The target was an HTH LytTR-type domain-containing protein from Lactobacillus, possibly a single domain of it: MKFHLLITPHEEEKVTAQLHQESTFSNDLKEFVLSQGNSNKLIAYDDNDLVQISFENIAFITIISEKLYLITKENKKYLLKERLYQIAQKLPDYFWKINKSSIVNRHEIERFNVISGTGVNVIMKNGISDYVSRRCFSQIRKELES

The starting design was a 65-residue minibinder: DDNPGPMTLAEGMAMAAFVSVVLGFSERQTRELKDFVYENRNEPDLEELMIKFIQGLIAENEAAQ

The site on the target comprised strand residues F112, N113, V114 and V120, loop residues K100 and I115 to G119, and a helical face bearing R134, R135, F137, S138, I140, R141, L144 and E145. The binder met it with its N-terminal loop and helices 1 and 3. All structures and binding outcomes were computed, and none was checked by experiment.

The first candidate was F18L+V22Y, in helix 1. Binder F18 had rested against target F112, F137 and I140, and V22 against F112. The predicted effect on binding, judged against the starting design, was a large reduction. No reliable bound structure emerged. Shrinking one side chain and enlarging its neighbor may have spoiled the fit to this hydrophobic patch.

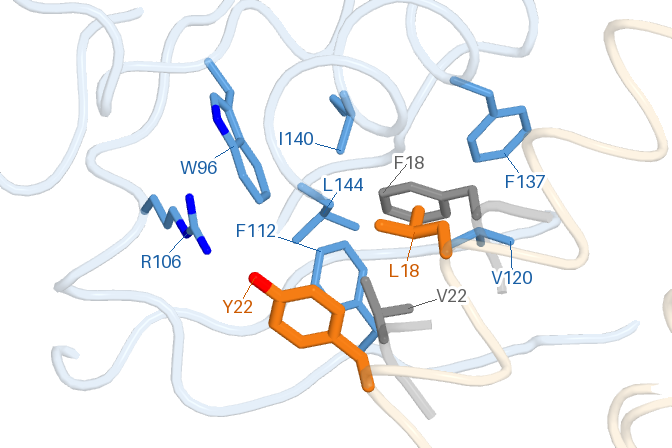
F18L+V22Y near target F112, F137 and I140, with old side chains in gray, new ones in orange and target residues in blue. Throughout, dashed lines are the polar contacts of just the one model drawn; a bond that most other predictions lack is treated as absent in the text.

D1E+D2E lengthened the N-terminal acids. D1 had touched and hydrogen-bonded to target Y131, and D2 had formed salt bridges with K100 and R135. The computed effect was roughly neutral for binding, and the starting design was kept. E1 only grazed target K100 and S133, while E2 found no lasting partner. The original contacts therefore seemed to contribute little, as is common for a flexible terminus.

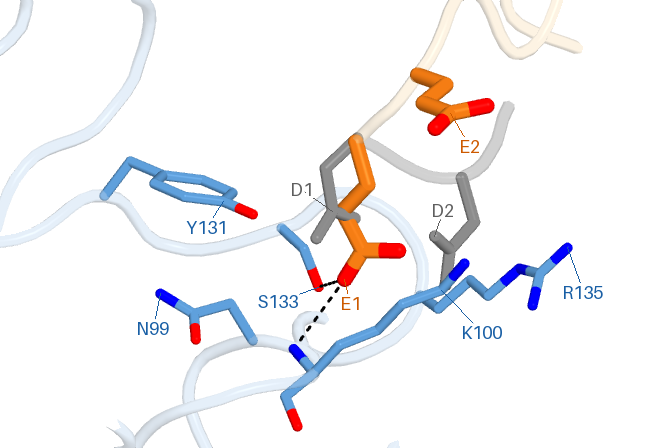
D1E+D2E near target K100, Y131 and R135.

In A17E+I51V, the alanine replaced in helix 1 had lain against target R141, and the isoleucine in helix 3 against V114 and S116. Binding was expected to increase, and this candidate became the running best. E17 formed a salt bridge with R141, while V51 kept the isoleucine's partners. Elsewhere, binder D2 gained a hydrogen bond to target S133, and M15 reached V120. The new charge pair was the most plausible cause, although neither change was tested alone.

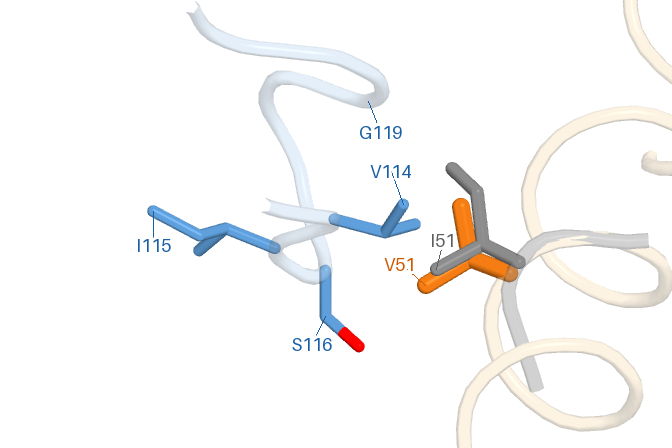
I51V beside target V114, I115 and S116.

G5Q+Q55I altered loop residue G5, whose backbone had hydrogen-bonded to target R134, and helix 3 residue Q55, which had bonded to the backbone of V114. Predicted affinity fell far below that of the running best. The complex could not be modelled with confidence. Isoleucine has no side-chain group able to replace the glutamine's bond, and the loop may also have needed glycine's flexibility.

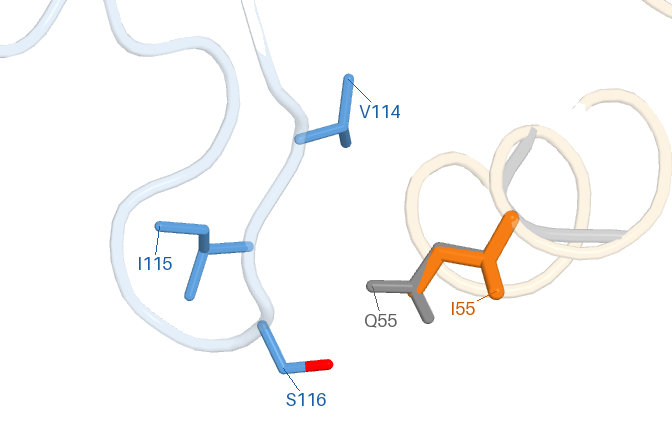
Q55I near target V114, I115 and S116, with the variant overlaid on the earlier design's pose.

M15F+L23Y+G56S touched both contacting helices. M15 had sat against target V120 and F137, L23 had only brushed F112 and V114, and G56 had made no persistent contact. The modelled complex seemed more tightly bound, and all three changes were carried forward. F15 kept the methionine's partners, and Y23 leaned on V114 while hydrogen-bonding to the backbone of F112. S56 remained unengaged, and binder V21 gained contact with target E145. A rigid ring next to F137 and a polar anchor on the strand could both have helped.

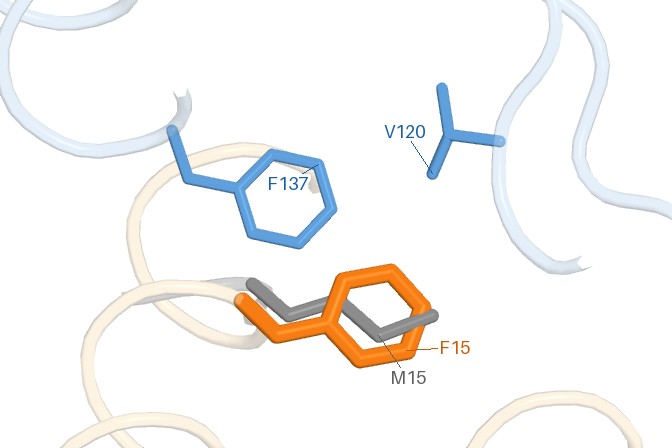
M15F beside target V120 and F137.

A10E+E47Q replaced A10, a helix 1 residue without a regular target partner, and E47 in helix 3, which had formed a salt bridge with target R134. The predicted effect on binding was an improvement, making this the new running best. Q47 hydrogen-bonded to both R134 and the backbone of G117, whereas E10 stayed clear of the target. Binder F15 additionally reached target G119, and F18 reached R141. An amide can both donate and accept hydrogen bonds, which may have suited this spot, particularly as binder E11 already supplied a countercharge for R134.

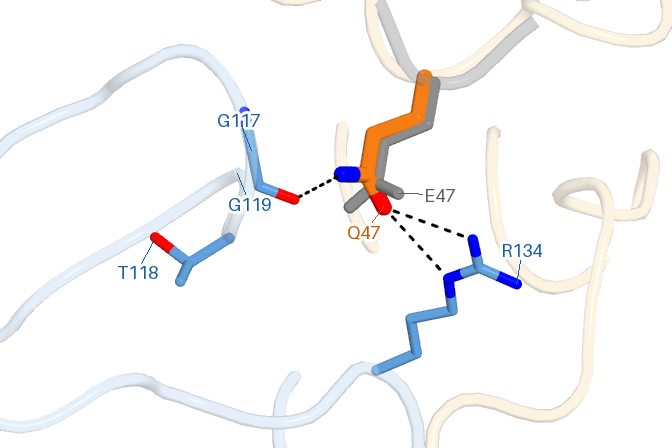
E47Q near target G117 and R134.

The next candidate was F15Y+E48P+V51E. F15 had contacted target G119, V120 and F137, E48 had hydrogen-bonded to S116 and the G117 backbone, and V51 had touched V114 and I115. The computed effect was strongly unfavorable for binding. Y15 lost G119, P48 made no consistent contact, and binder Q47 lost its bond to G117. E51 lay against V114 and S116 and bonded to the backbones of G117 and G119, and binder D2 bonded to S133. These gains apparently could not offset losing E48's bonds, placing proline in a helix or putting a charge beside V114.

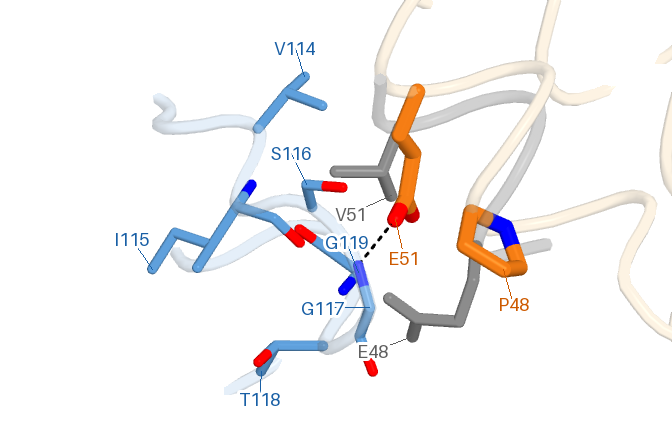
V51E and E48P along the target segment from V114 to G119.

A14N+V19A+V22D fell within helix 1. A14 had lightly touched target F137 and S138, V19 had skimmed V114, and V22 had rested on F112. Binding was expected to decrease sharply relative to the running best. No dependable binding mode was found. An aspartate against the F112 ring would be costly to strip of water, although the other changes may have shared the blame.

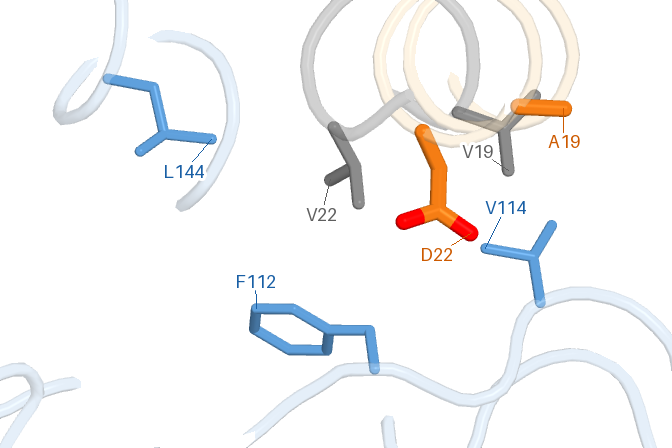
V22D and V19A near target F112, V114 and L144.

E17Q+Q47P+E48L acted on polar contacts: E17's salt bridge to target R141, Q47's hydrogen bonds to G117 and R134, and E48's to S116 and G117. Predicted affinity was greatly diminished versus the running best. The binder's placement became uncertain. Glutamine cannot form a salt bridge, and neither proline nor leucine offers side-chain hydrogen bonds, so several anchors were probably lost together.

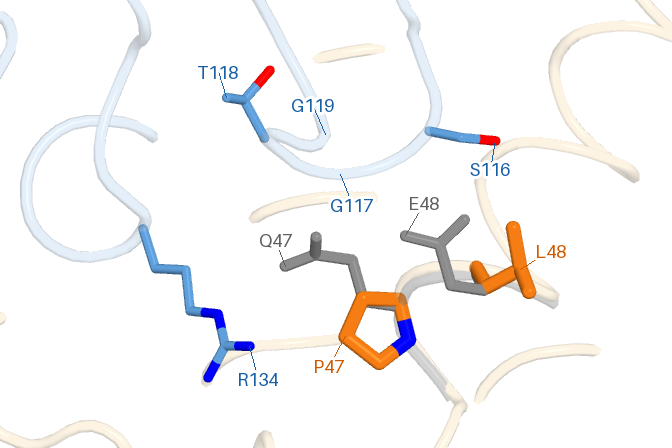
Q47P and E48L near target S116, G117 and R134, with the variant overlaid on the earlier design's pose.

F15W+E48N enlarged the ring that had met target G119, V120 and F137, and shortened the side chain that had bonded to S116 and G117. The modelled complex seemed far more loosely bound. W15 kept the same partners and binder V51 picked up S116, but N48 only grazed S116 and G117. Asparagine was probably too short to hold this loop, though a penalty from tryptophan's bulk could not be excluded.

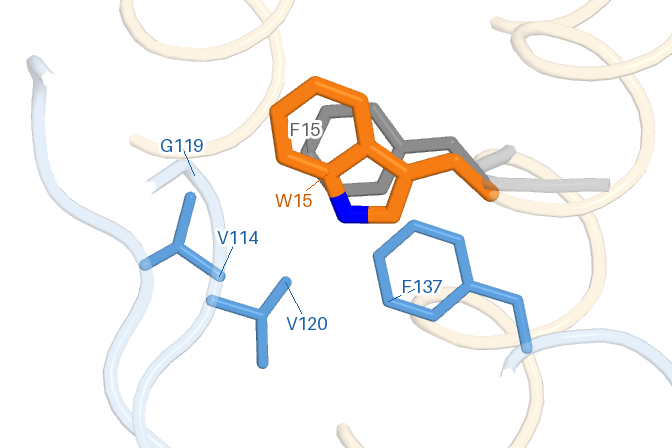
F15W among target V114, G119, V120 and F137.

N3R+F15Y paired a change at N3, a loop residue by then lacking stable target contact, with a hydroxyl added to the ring facing target G119, V120 and F137. The predicted effect on binding was a large reduction. R3 found no partner. Y15 hydrogen-bonded to the V114 backbone but lost G119, and the bonds from binder Y23 to F112, Q47 to G117 and E48 to S116 disappeared. Accommodating the hydroxyl may have shifted the binder, trading established bonds for a new one. Arginine near a basic target surface might also have hurt.

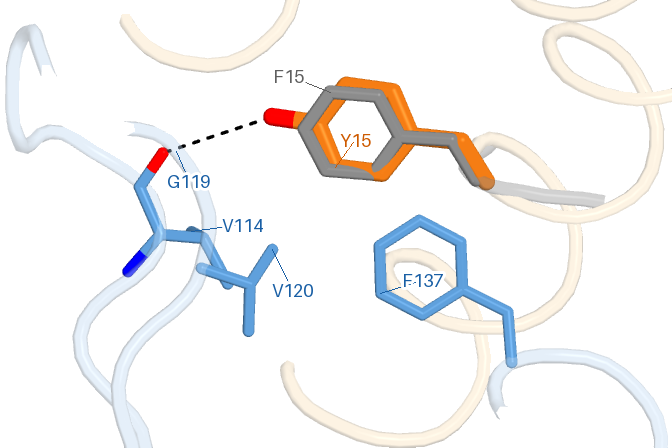
F15Y among target V114, G119, V120 and F137.

D2E+M7D lay in the N-terminal loop, where D2 had made only glancing contact with target K100 and M7 had lain against R134. The computed effect was highly unfavorable for binding. The prediction settled on no trustworthy complex. Because D2E had been tolerated in an earlier candidate, M7D was the likelier cause, suggesting that an extra acid could not replace methionine's nonpolar contact with the arginine.

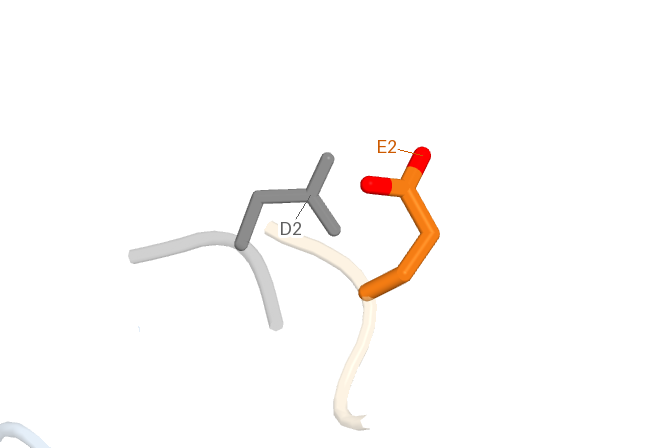
D2E, with no target residue close enough to be drawn.

Y23L+N40H restored the starting leucine where Y23 had touched target V114 and bonded to the F112 backbone, and altered N40, a helix 2 residue with no sustained target contact. Binding was expected to decrease relative to the running best. L23 merely brushed F112 and V114, and H40 did not engage the target. This supported a role for tyrosine's reach and hydroxyl, although an indirect effect of N40H remained possible.

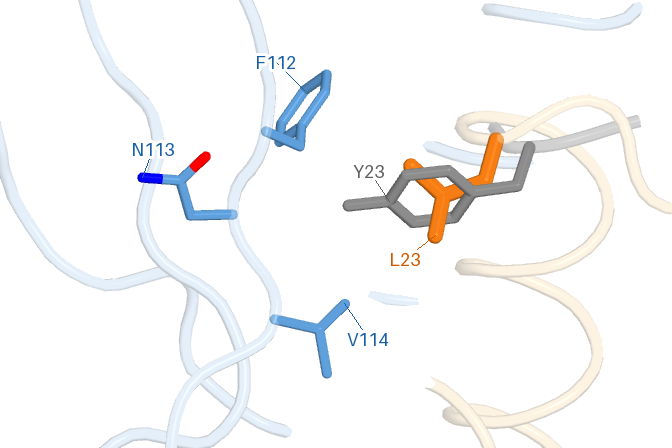
Y23L beside target F112, N113 and V114.

E11T+I54F replaced E11 in helix 1, which had lain along target R134 in a salt bridge, and I54 in helix 3, which had contacted V114. Predicted affinity dropped steeply from the running best. No credible docked arrangement was obtained. Threonine lacks the charge and length to pair with R134, and phenylalanine may have crowded V114 or the binder's own core.

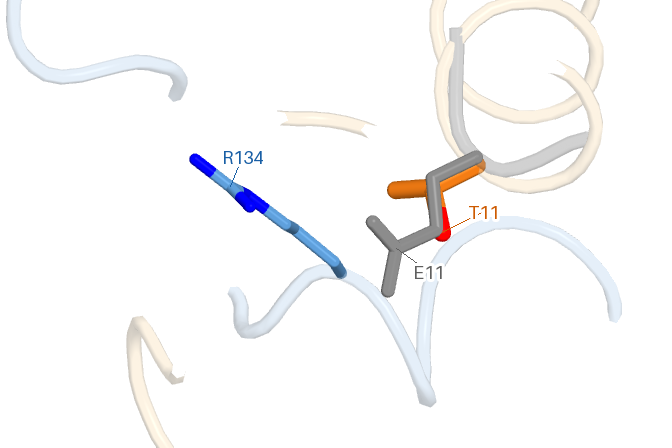
E11T beside target R134.

E17F+Q47Y+E48H introduced rings in place of E17, which had paired with target R141, and Q47 and E48, which had bonded to R134 and the S116–G117 loop. The complex was predicted to be much more loosely bound. Its geometry was too uncertain to assign contacts. The salt bridge was necessarily forfeited, and rigid rings probably could not reproduce the bonds that flexible side chains had made to the loop.

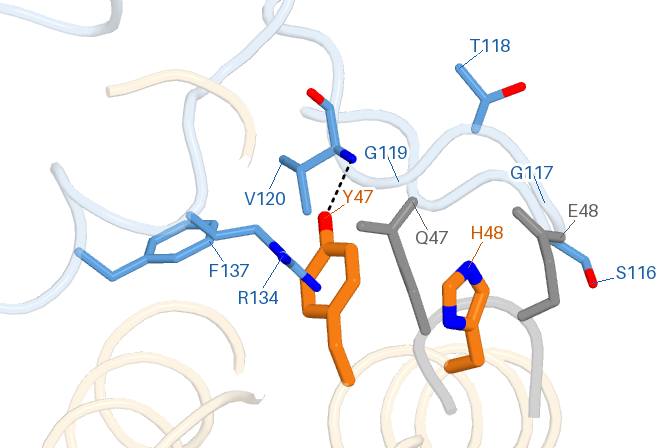
Q47Y and E48H near target S116, G117 and R134.

N3E+F15M placed an acid at the unengaged N3 and restored methionine where F15 had touched target G119, V120 and F137. The predicted effect on binding was a large reduction. E3 made no lasting contact, and M15 kept V120 and F137 but lost G119. Binder Q47 also lost its bond to G117, although F18 gained L144. The phenyl ring may have helped to seat the target loop against the binder.

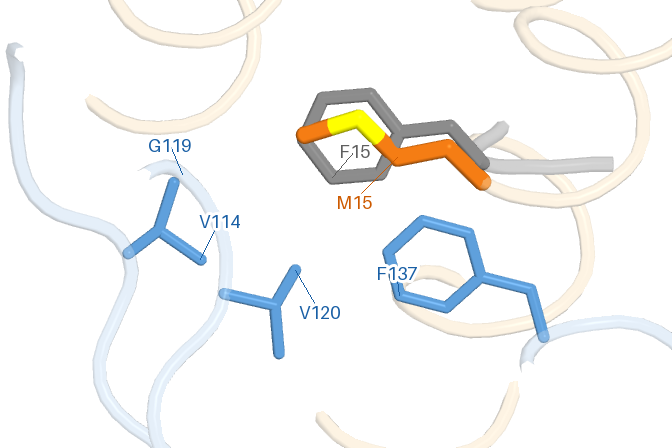
F15M among target V114, G119, V120 and F137.

F15M+V22I combined the same replacement of F15, next to target G119, V120 and F137, with a slightly larger side chain where V22 had met F112. The computed effect was unfavorable for binding. M15 again lacked the G119 contact, while I22 kept F112 and added L144. The loss was smaller than with N3E+F15M, so V22I may have partly compensated, or N3E may have carried a cost that the contacts did not explain.

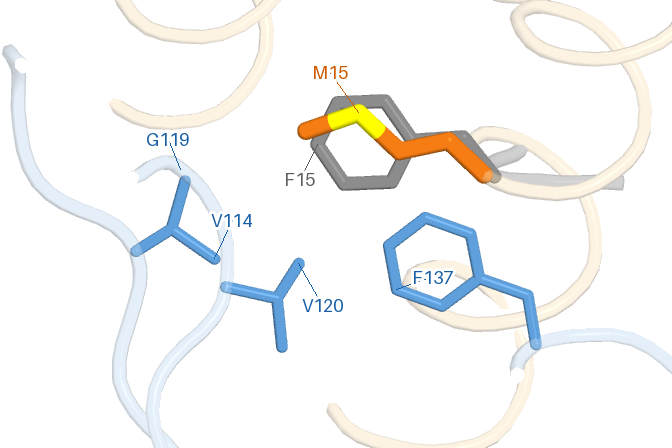
F15M with target V114, G119, V120 and F137 around it.

The best design overall was thus the one reached with A10E+E47Q, which also carried A17E+I51V and M15F+L23Y+G56S. It had a confidently modelled interface and was predicted to bind far better than the start.

Its sequence was: DDNPGPMTLEEGMAFAEFVSVVYGFSERQTRELKDFVYENRNEPDLQELMVKFIQSLIAENEAAQ

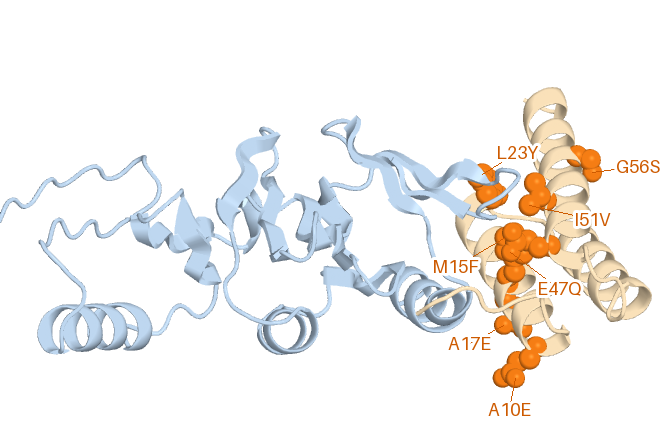
The final complex, with the target in pale blue, the binder in pale orange and side chains that differ from the start as orange spheres.

Although no change was tested alone, the predictions favored a hydrophobic center ringed by polar anchors. Binder F15 and F18 covered the target patch around V120 and F137, flanked by V21 against L144 and V22 against F112, while aliphatic V51 and I54 covered V114. Around them, the favored arrangement had acids at binder positions 11 and 17 for target R134 and R141, with M7 and the G5 backbone also holding R134. Long polar side chains bonded to the target's exposed backbone: Y23 to F112, Q55 to V114, and Q47 and E48 to G117, with E48 also reaching S116.

The predictions disfavored candidates with tyrosine, tryptophan or methionine in place of F15, acids at nonpolar positions 7, 22 or 51, or large rings at 22 or 54. The same held for removing the acid at 11 or 17, putting proline or rings at 47 or 48, or shortening E48. New contacts generally did not pay when the existing hydrogen bonds to the target's S116–G117 loop were lost.